# Side-chain replacements in a minibinder for a Draconibacterium META domain-containing protein

The starting design was a 65-residue minibinder built from a helix, strands and connecting loops. It had no reliably predicted position on its target, a META domain-containing protein from Draconibacterium. All structures and changes in binding described here came from computation, not experiment.

Target sequence: MKRAKLILFFVLSGLLFNACNDDCDCNGQMLGQWEIADFVSVESSTYPKDDNYSPLIEFNRDSTYDLALDVNVCGGEYSLSSTDSISISSAGCTKICCDSEFSKKITTMLPRISTWSINGDELRLTVDGWGWINLNRVSK

Starting binder sequence: QEYPLSDFPPAFRRRIARILARFVRRKGEPVDEDNPFTYEIEDDENVYVVYARDGELYVIVVPKQ

In silico complex, binder last:
């Protein structure tokens, strides 16, 4: 009767909660390729972006990242902690002349990033006291 | 001083292999004198310059001041 249905429903709801938690991809939202669109800071006008190229960053499941700049490729490691915190290592890069000043600036800012937020296909990486980098998910 | 990449820990060697593979894929050409491979990374103590010579990979370790 009512109590038996409530108990069964309560147990089923508990199983559904566990299944939803197991299926939650909260950290997985970052995985994949992102196009670096621009950054917003007092320095934005000093480092204009070339309309013909956007750097690409890929966050991998093995906690590595890959960064494709104008001519060079770079890589490093990242880690996510707490709800919205990220730590990104300094990039190691190939040394071909020459990446744009925008790309070089983005590369130097990576290890200063502290927080992330995602709204659909938009990613924001924030550097406290400086500003943020806007990224768009690359469709697959 | 210059050391062969084989002297380095597996994690470091894997990082270099990953970067080299992406470099070759993006260039569409093998590494040679016309398409040199040079890679730079650092930690708290050193700067590491990885480069290709005669089909082998070498690392120069430069201490930070």
């Amino acid at each position: 009767m009512k109590r038996a249905k409530l108990i069964l429903f309560f147990v089923l709801s508990g199983l559904l909660f566990n299944a939803c938690n197991d299926d939650c991809d909260c950290n997985g939202q970052m995985l994949g390729q992102w196009e670096i669109a621009d950054f917003v800071s007092v320095e934005s006008s000093t480092y204009p972006k070339d309309d013909n190229y956007s750097p690409l960053i890929e966050f991998n499941r093995d906690s590595t990242y890959d960064l494709a700049l104008d001519v060079n490729v770079c890589g490093g490691e990242y880690s996510l902690s707490s709800t919205d915190s990220i730590s990104i290592s300094s990039a190691g890069c190939t040394k071909i002349c020459c990446d744009s000043e925008f790309s070089k600036k983005i590369t130097t800012m990576l290890p200063r990033i502290s927080t992330w937020s995602i709204n659909g296909d938009e990613l924001r990486l924030t550097v406290d006291g400086w500003g943020w980098i806007n990224l768009n998910r690359v469709s697959k | 001083q210059e050391y062969p990449l084989s002297d380095f820990p597996p994690a470091f060697r894997r990082r270099i292999a990953r970067i080299l593979a992406r470099f070759v894929r993006r260039k569409g050409e093998p590494v040679d004198e016309d398409n040199p491979f040079t890679y730079e990374i650092e930690d708290d103590e050193n700067v590491y310059v990885v480069y290709a010579r005669d089909g082998e990979l070498y690392v120069i370790v430069v201490p930070k001041q």

Each round made several replacements in the binder and was compared with the current lead, the best design up to that point.

## Round 1: R15Q/R22A/R26K

The predicted effect of R15Q/R22A/R26K was strongly positive. The binder now took a defined position, with all three replacements on the helix face meeting the target. Q15 grazed target G75 and G76, and A22 rested against V73. K26 hydrogen-bonded to the backbone of target L69 and D70 while lying along V71, N72 and V73. Removing bulky arginines may have let the helix approach, although no single replacement could be credited. This variant became the current lead.

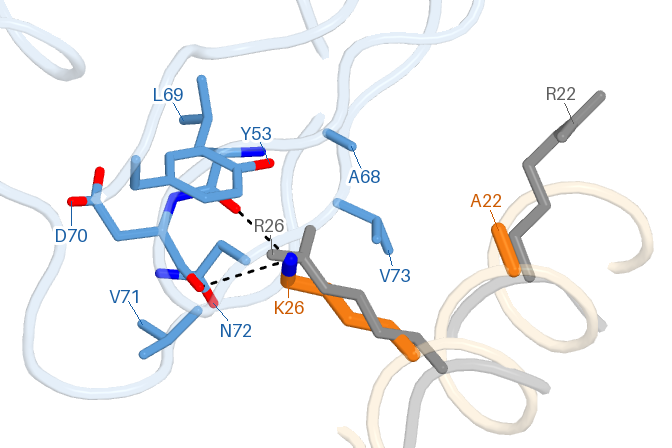
R26K and R22A near target L69 to V73, with old side chains gray, new ones orange and target residues blue. Here and below, any dashes link polar atoms that lie close in one sampled model; only those that persist from model to model count as bonds in the text.

## Round 2: F23A/I41Y

F23A/I41Y had a strongly negative predicted effect. In the lead, helix residue F23 lay against target T94 and I96, and loop residue I41 covered G92. The variant could not be placed reliably. Alanine may have given up useful nonpolar contact, or tyrosine may have crowded the loop. Neither was kept.

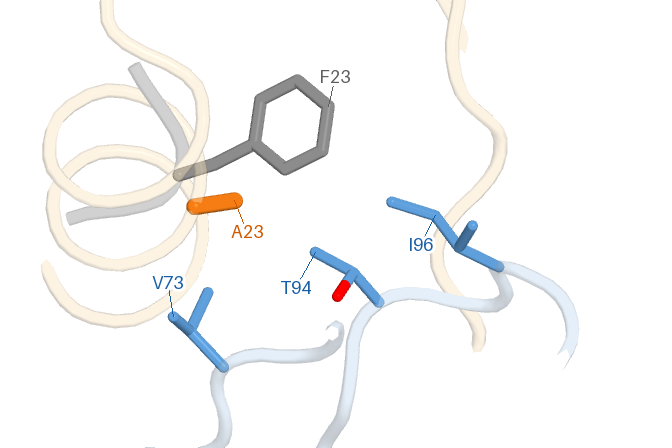
F23A, overlaid on the earlier design's pose, beside target V73, T94 and I96.

## Round 3: T38I/I41H/V47D

For T38I/I41H/V47D, the predicted effect was strongly negative. In the binder's second strand, I38 retained threonine's backbone hydrogen bond and side-by-side contact with target K95. H41 only brushed G92, which isoleucine had covered, while F23 gained contact with V73. Position 47, in the third strand, had no lasting target contact either way. Aspartate is a poor strand former and may have strained the fold, but the contacts did not establish a cause. The lead stood.

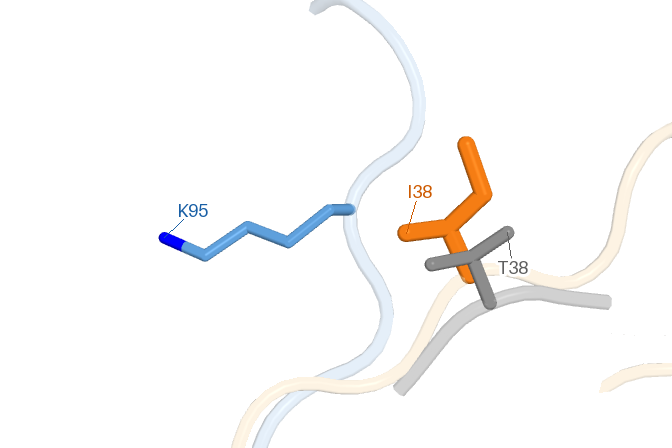
T38I next to target K95.

## Round 4: R18T/Y39V

R18T/Y39V was predicted to be about neutral. On the helix, T18 still touched target T64 and D66 but lacked arginine's salt bridge to D66 and hydrogen bond to the Y65 backbone. In the strand, V39 kept tyrosine's contacts with G92 and C93 and added T94.

Binder R14 gained contact with target T64 and a salt bridge to E77, and Q15 bonded to the G75 backbone. Binder I19, F23 and T38 lost contact with C74, I96 and K95, respectively. Gains and losses may have cancelled, and the pair was not adopted.

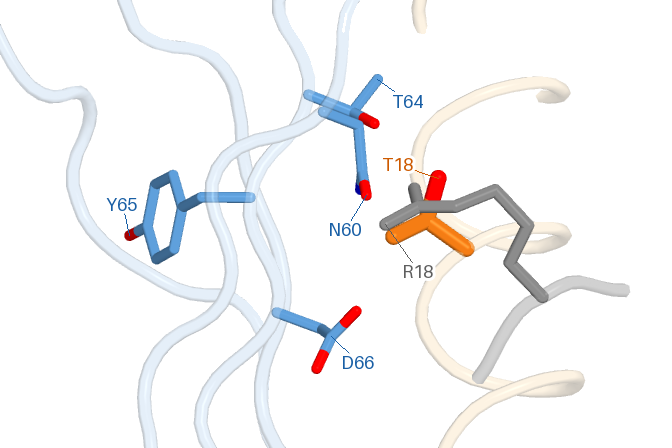
R18T among target T64, Y65 and D66.

## Round 5: R18V/I19M/I41Y

With R18V/I19M/I41Y, the predicted effect was strongly negative, and the binder no longer had a dependable placement. Valine could not reproduce the polar bonds of R18 to target Y65 and D66, though threonine had lacked them too. Methionine altered the shape that had met C74, and tyrosine enlarged the residue over G92. I41Y was shared with round 2, making it a suspect without isolating it. All three were dropped.

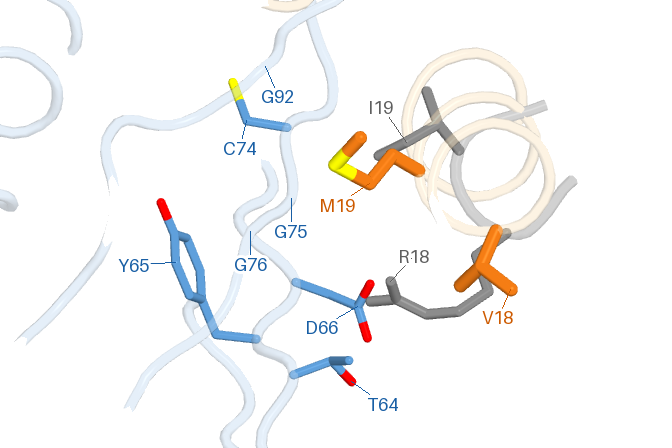
R18V and I19M, superimposed on the earlier design's pose, near target T64 to D66 and C74 to G76.

## Round 6: I19W/F23Y

The pair I19W/F23Y gave a strongly negative predicted effect. These helix positions, a turn apart, had touched target C74 (from I19) and T94 and I96 (from F23). With both enlarged, the model found no convincing arrangement. Tryptophan was much the larger change and may not have fitted between helix and target. The lead was retained.

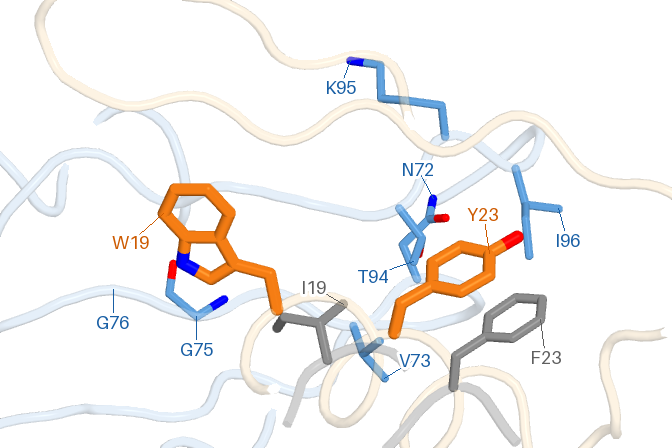
I19W and F23Y, laid onto the earlier design's pose, near target V73, G75, T94 and I96.

## Round 7: I41H/E42P

I41H/E42P had a positive predicted effect. H41 covered target G92, as isoleucine had, and added a hydrogen bond to the S90 backbone. P42 rested on S90, whereas glutamate had made no persistent contact. Elsewhere, binder Q15 bonded to the G75 backbone and F23 lost contact with T94.

Histidine had not formed this bond in round 3, so proline may have helped by stiffening the loop in a suitable shape. Both replacements were carried forward.

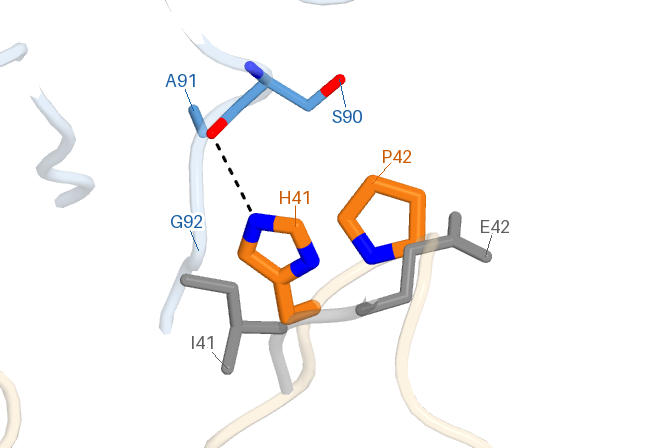
I41H and E42P alongside target S90, A91 and G92.

## Round 8: F23D/P42E/V47D

The predicted effect of F23D/P42E/V47D was strongly negative. Aspartate put a charge where F23 had met nonpolar target I96, glutamate removed the proline resting on S90, and D47 again altered a strand position without steady target contact. The complex could not be modelled with confidence. The cost of burying a charge was one plausible cause, and the variant was set aside.

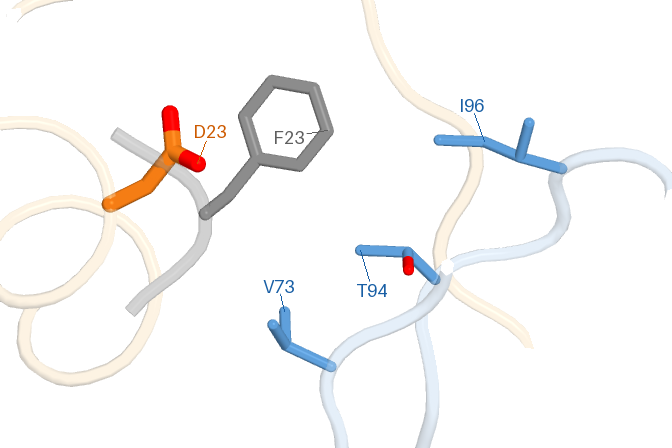
F23D, overlaid on the earlier design's pose, facing target V73, T94 and I96.

## Round 9: T38I/H41Q

T38I/H41Q was also predicted to have a strongly negative effect. I38 again preserved the contacts with target K95. Q41, however, lost histidine's bond to the S90 backbone and only skimmed A91 and G92. Binder E40 lost its close contact with K95, while F23 and P42 gained contacts with V73 and A91. The weakened loop contact offered the clearest explanation, although T38I had now appeared in two unfavorable variants. The lead did not change.

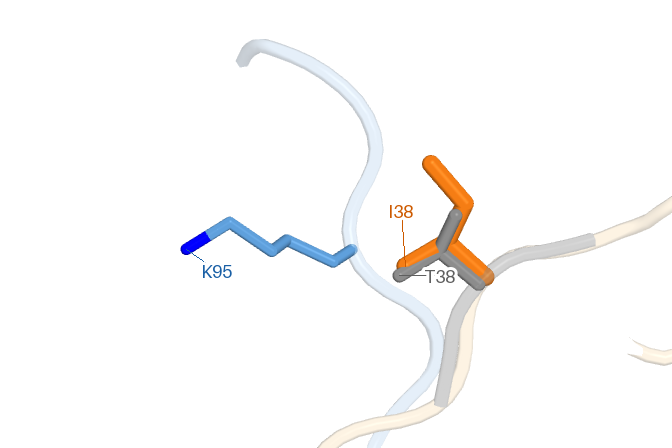
T38I beside target K95.

## Round 10: L20A/D32S

For L20A/D32S, the predicted effect was strongly positive. Neither helix position 20 nor loop position 32 made sustained contact with the target, before or after, and the only other change was that binder F23 eased away from I96. The contacts therefore did not explain the gain, which may have arisen within the binder's own fold. This variant became the current lead.

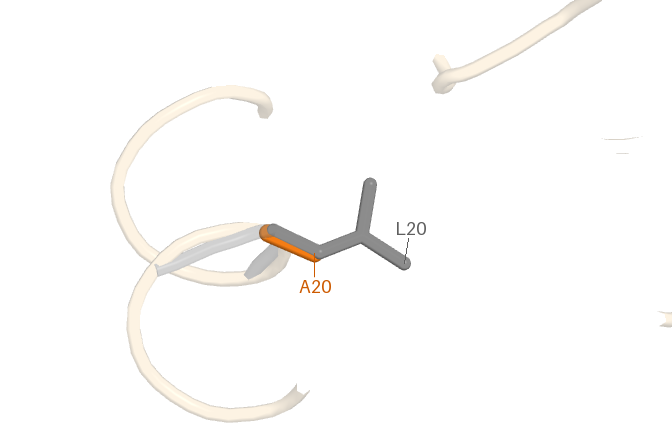
L20A, with no target residue near enough to be shown.

## Round 11: F37L/Y39R

F37L/Y39R produced a strongly negative predicted effect. In the lead's second strand, F37 lay on target T94, and Y39 on G92 and C93. Without these rings, the binder's position became uncertain. Since valine had been tolerated at position 39 in round 4, arginine's charge and length seemed a likelier problem there than the missing ring. Neither replacement was kept.

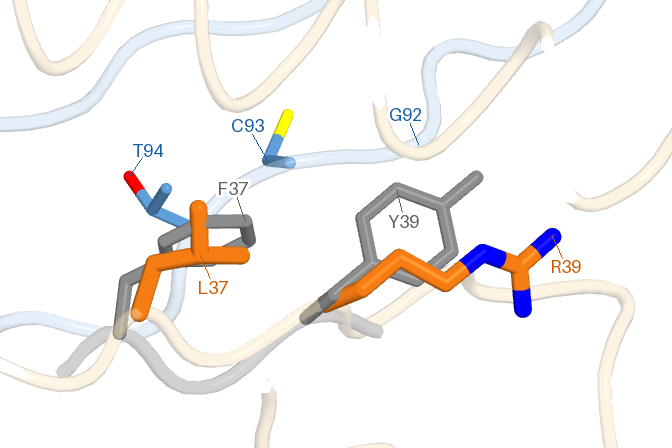
Y39R and F37L, superimposed on the earlier design's pose, over target G92, C93 and T94.

## Round 12: A22R/H41N/P42E

With A22R/H41N/P42E, the predicted effect was strongly negative. R22 kept alanine's contact with target V73 and reached D66, which binder R18 no longer touched. N41 preserved the S90 backbone bond and the G92 contact, E42 was as marginal a contact as proline had become, and binder D43 gained a hydrogen bond to S90. The contacts gave no clear reason for the decline, but showed that a bond to S90 was not sufficient. The lead stayed in place.

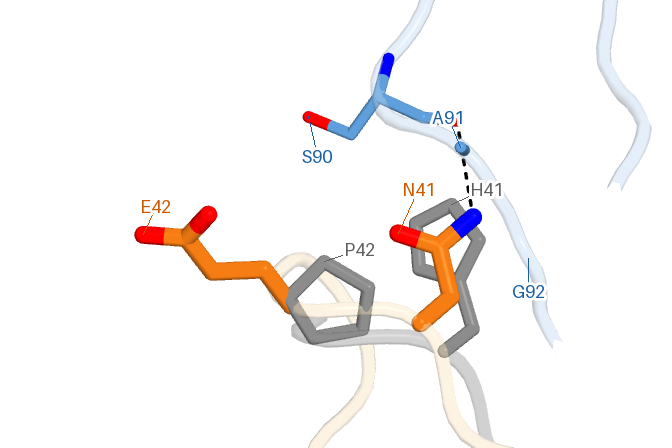
H41N and P42E near target S90, A91 and G92.

## Round 13: F23H/F37L/E40V

F23H/F37L/E40V had a negative predicted effect. H23, like the lead's phenylalanine, only grazed target V73, T94 and I96, and L37 still met T94. V40 kept the strand's backbone hydrogen bond with C93 but exchanged glutamate's salt bridge to K95 for simple contact. Binder R18 left D66 and bonded to the Y65 backbone, and Y39 lost contact with C93. Several small losses may have added up, and the variant was not adopted.

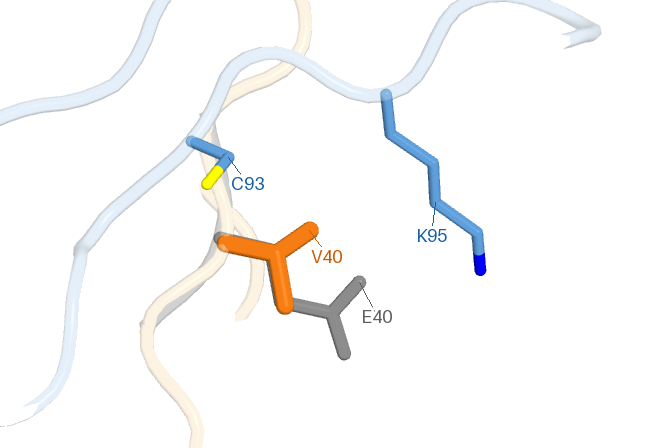
E40V beside target C93 and K95.

## Round 14: A22P/F23L/Y39L

The predicted effect of A22P/F23L/Y39L was strongly negative, and no trustworthy binding arrangement emerged. Proline lacks the backbone NH needed within a helix, so it may have distorted the segment where A22 met target V73. The leucines also replaced the lightly contacting F23 and the Y39 ring over G92 and C93, so the cause remained open. All three were discarded.

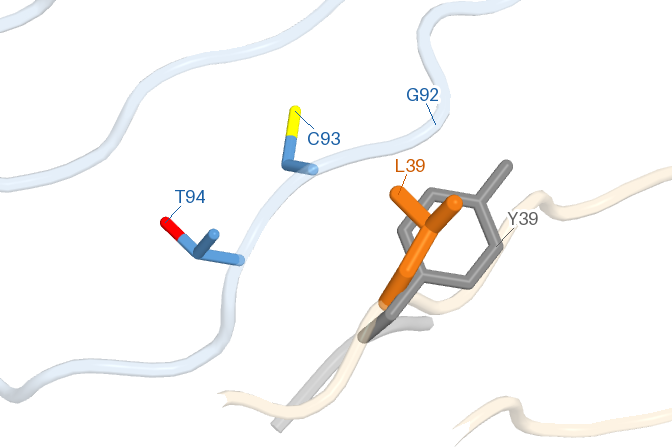
Y39L with target G92, C93 and T94.

## Round 15: F23Y/E40W

F23Y/E40W was predicted to have essentially no effect. Y23 made the same glancing contacts as phenylalanine. W40 kept the backbone bond to target C93 and lay against K95 in place of the salt bridge, while binder Y39 lost contact with C93.

The salt bridge thus appeared dispensable, perhaps because a broad ring can cover lysine's hydrocarbon stem. Tolerance of Y23 also pointed toward I19W as the problem in round 6, although the lead had changed since then. The pair was not carried forward.

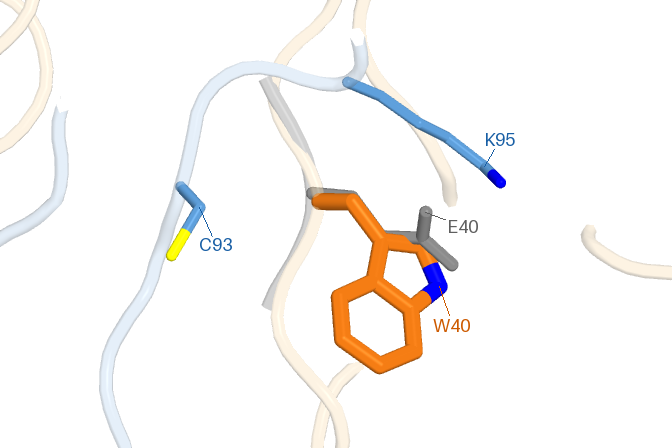
E40W against target C93 and K95.

## Round 16: Y39L/H41L

For Y39L/H41L, the predicted effect was strongly negative. L39 touched target C93 but no longer G92, and L41 lost the S90 backbone bond and only brushed G92. The binder's Q15 bond to G75, I19 contact with V73 and E40 salt bridge to K95 also disappeared. New contacts from binder K26 to Y53 and from P42 to A91 did not appear to compensate. Uncovering G92 may have loosened the wider interface, and the lead was kept.

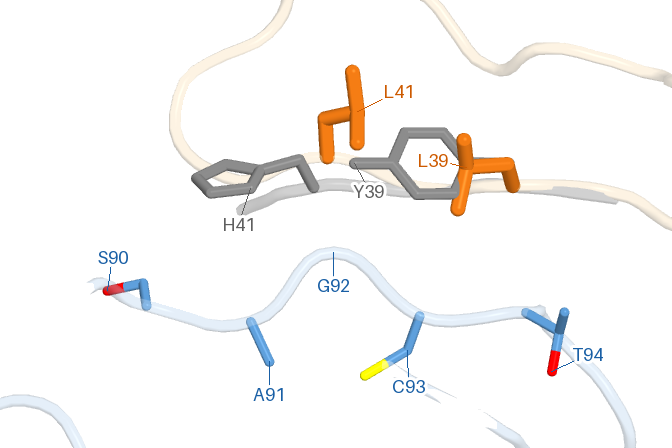
Y39L and H41L along target S90 to T94.

## Round 17: I19H/T38Y/P42Y

I19H/T38Y/P42Y gave a strongly negative predicted effect. Polar histidine replaced the isoleucine lying on target V73 and C74, while tyrosines replaced T38 opposite K95 and P42 near S90 and A91. The variant had no reliable placement. A poor fit at position 19 would agree with rounds 5 and 6, but either tyrosine could have contributed. None was retained.

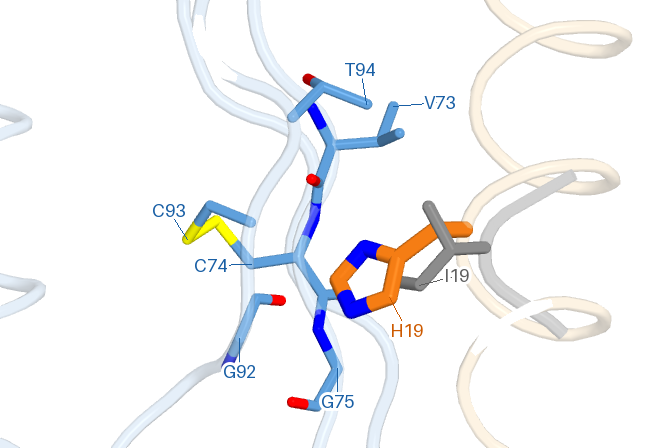
I19H, laid onto the earlier design's pose, near target V73, C74 and G75.

## The final design and what the target favors

The best design overall came from round 10 and carried R15Q/L20A/R22A/R26K/D32S/I41H/E42P. Its predicted binding was far better than that of the starting design, and its interface was modelled with confidence.

Final binder sequence: QEYPLSDFPPAFRRQIARIAAAFVRKKGEPVSEDNPFTYEHPDDENVYVVYARDGELYVIVVPKQ

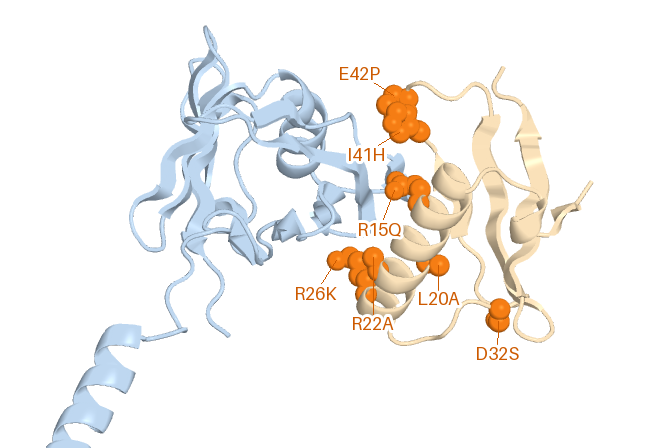
The final complex, with the target pale blue, the binder pale orange and side chains that differ from the start as orange spheres.

The predictions favored a binder that engaged this target with both a helix and a strand edge, relying heavily on the target's backbone. On the helix, they favored Q15 bonding to target G75, a compact nonpolar I19 on V73 and C74, a small A22 against V73, and K26 reaching the backbone of L69 and D70. R18 lay on T64 and D66, though threonine was tolerated there in one combination.

In the strand, binder T38 and E40 paired through backbone hydrogen bonds with target K95 and C93, flanked by F37 on T94 and Y39 on G92 and C93. Position 39 also accepted valine, position 40 tryptophan and position 23 tyrosine. The preferred loop combined H41, bonded to S90 and covering G92, with P42. Away from the interface, A20 and S32 were favored together.

The predictions argued against larger or polar residues at 19, proline or arginine at 22, nonaromatic or charged residues at 23, arginine or leucine at 39, and aspartate at 47. They also disfavored replacing T38 or the H41/P42 pair. Because every replacement was tested alongside others, these preferences remained inferences from combinations.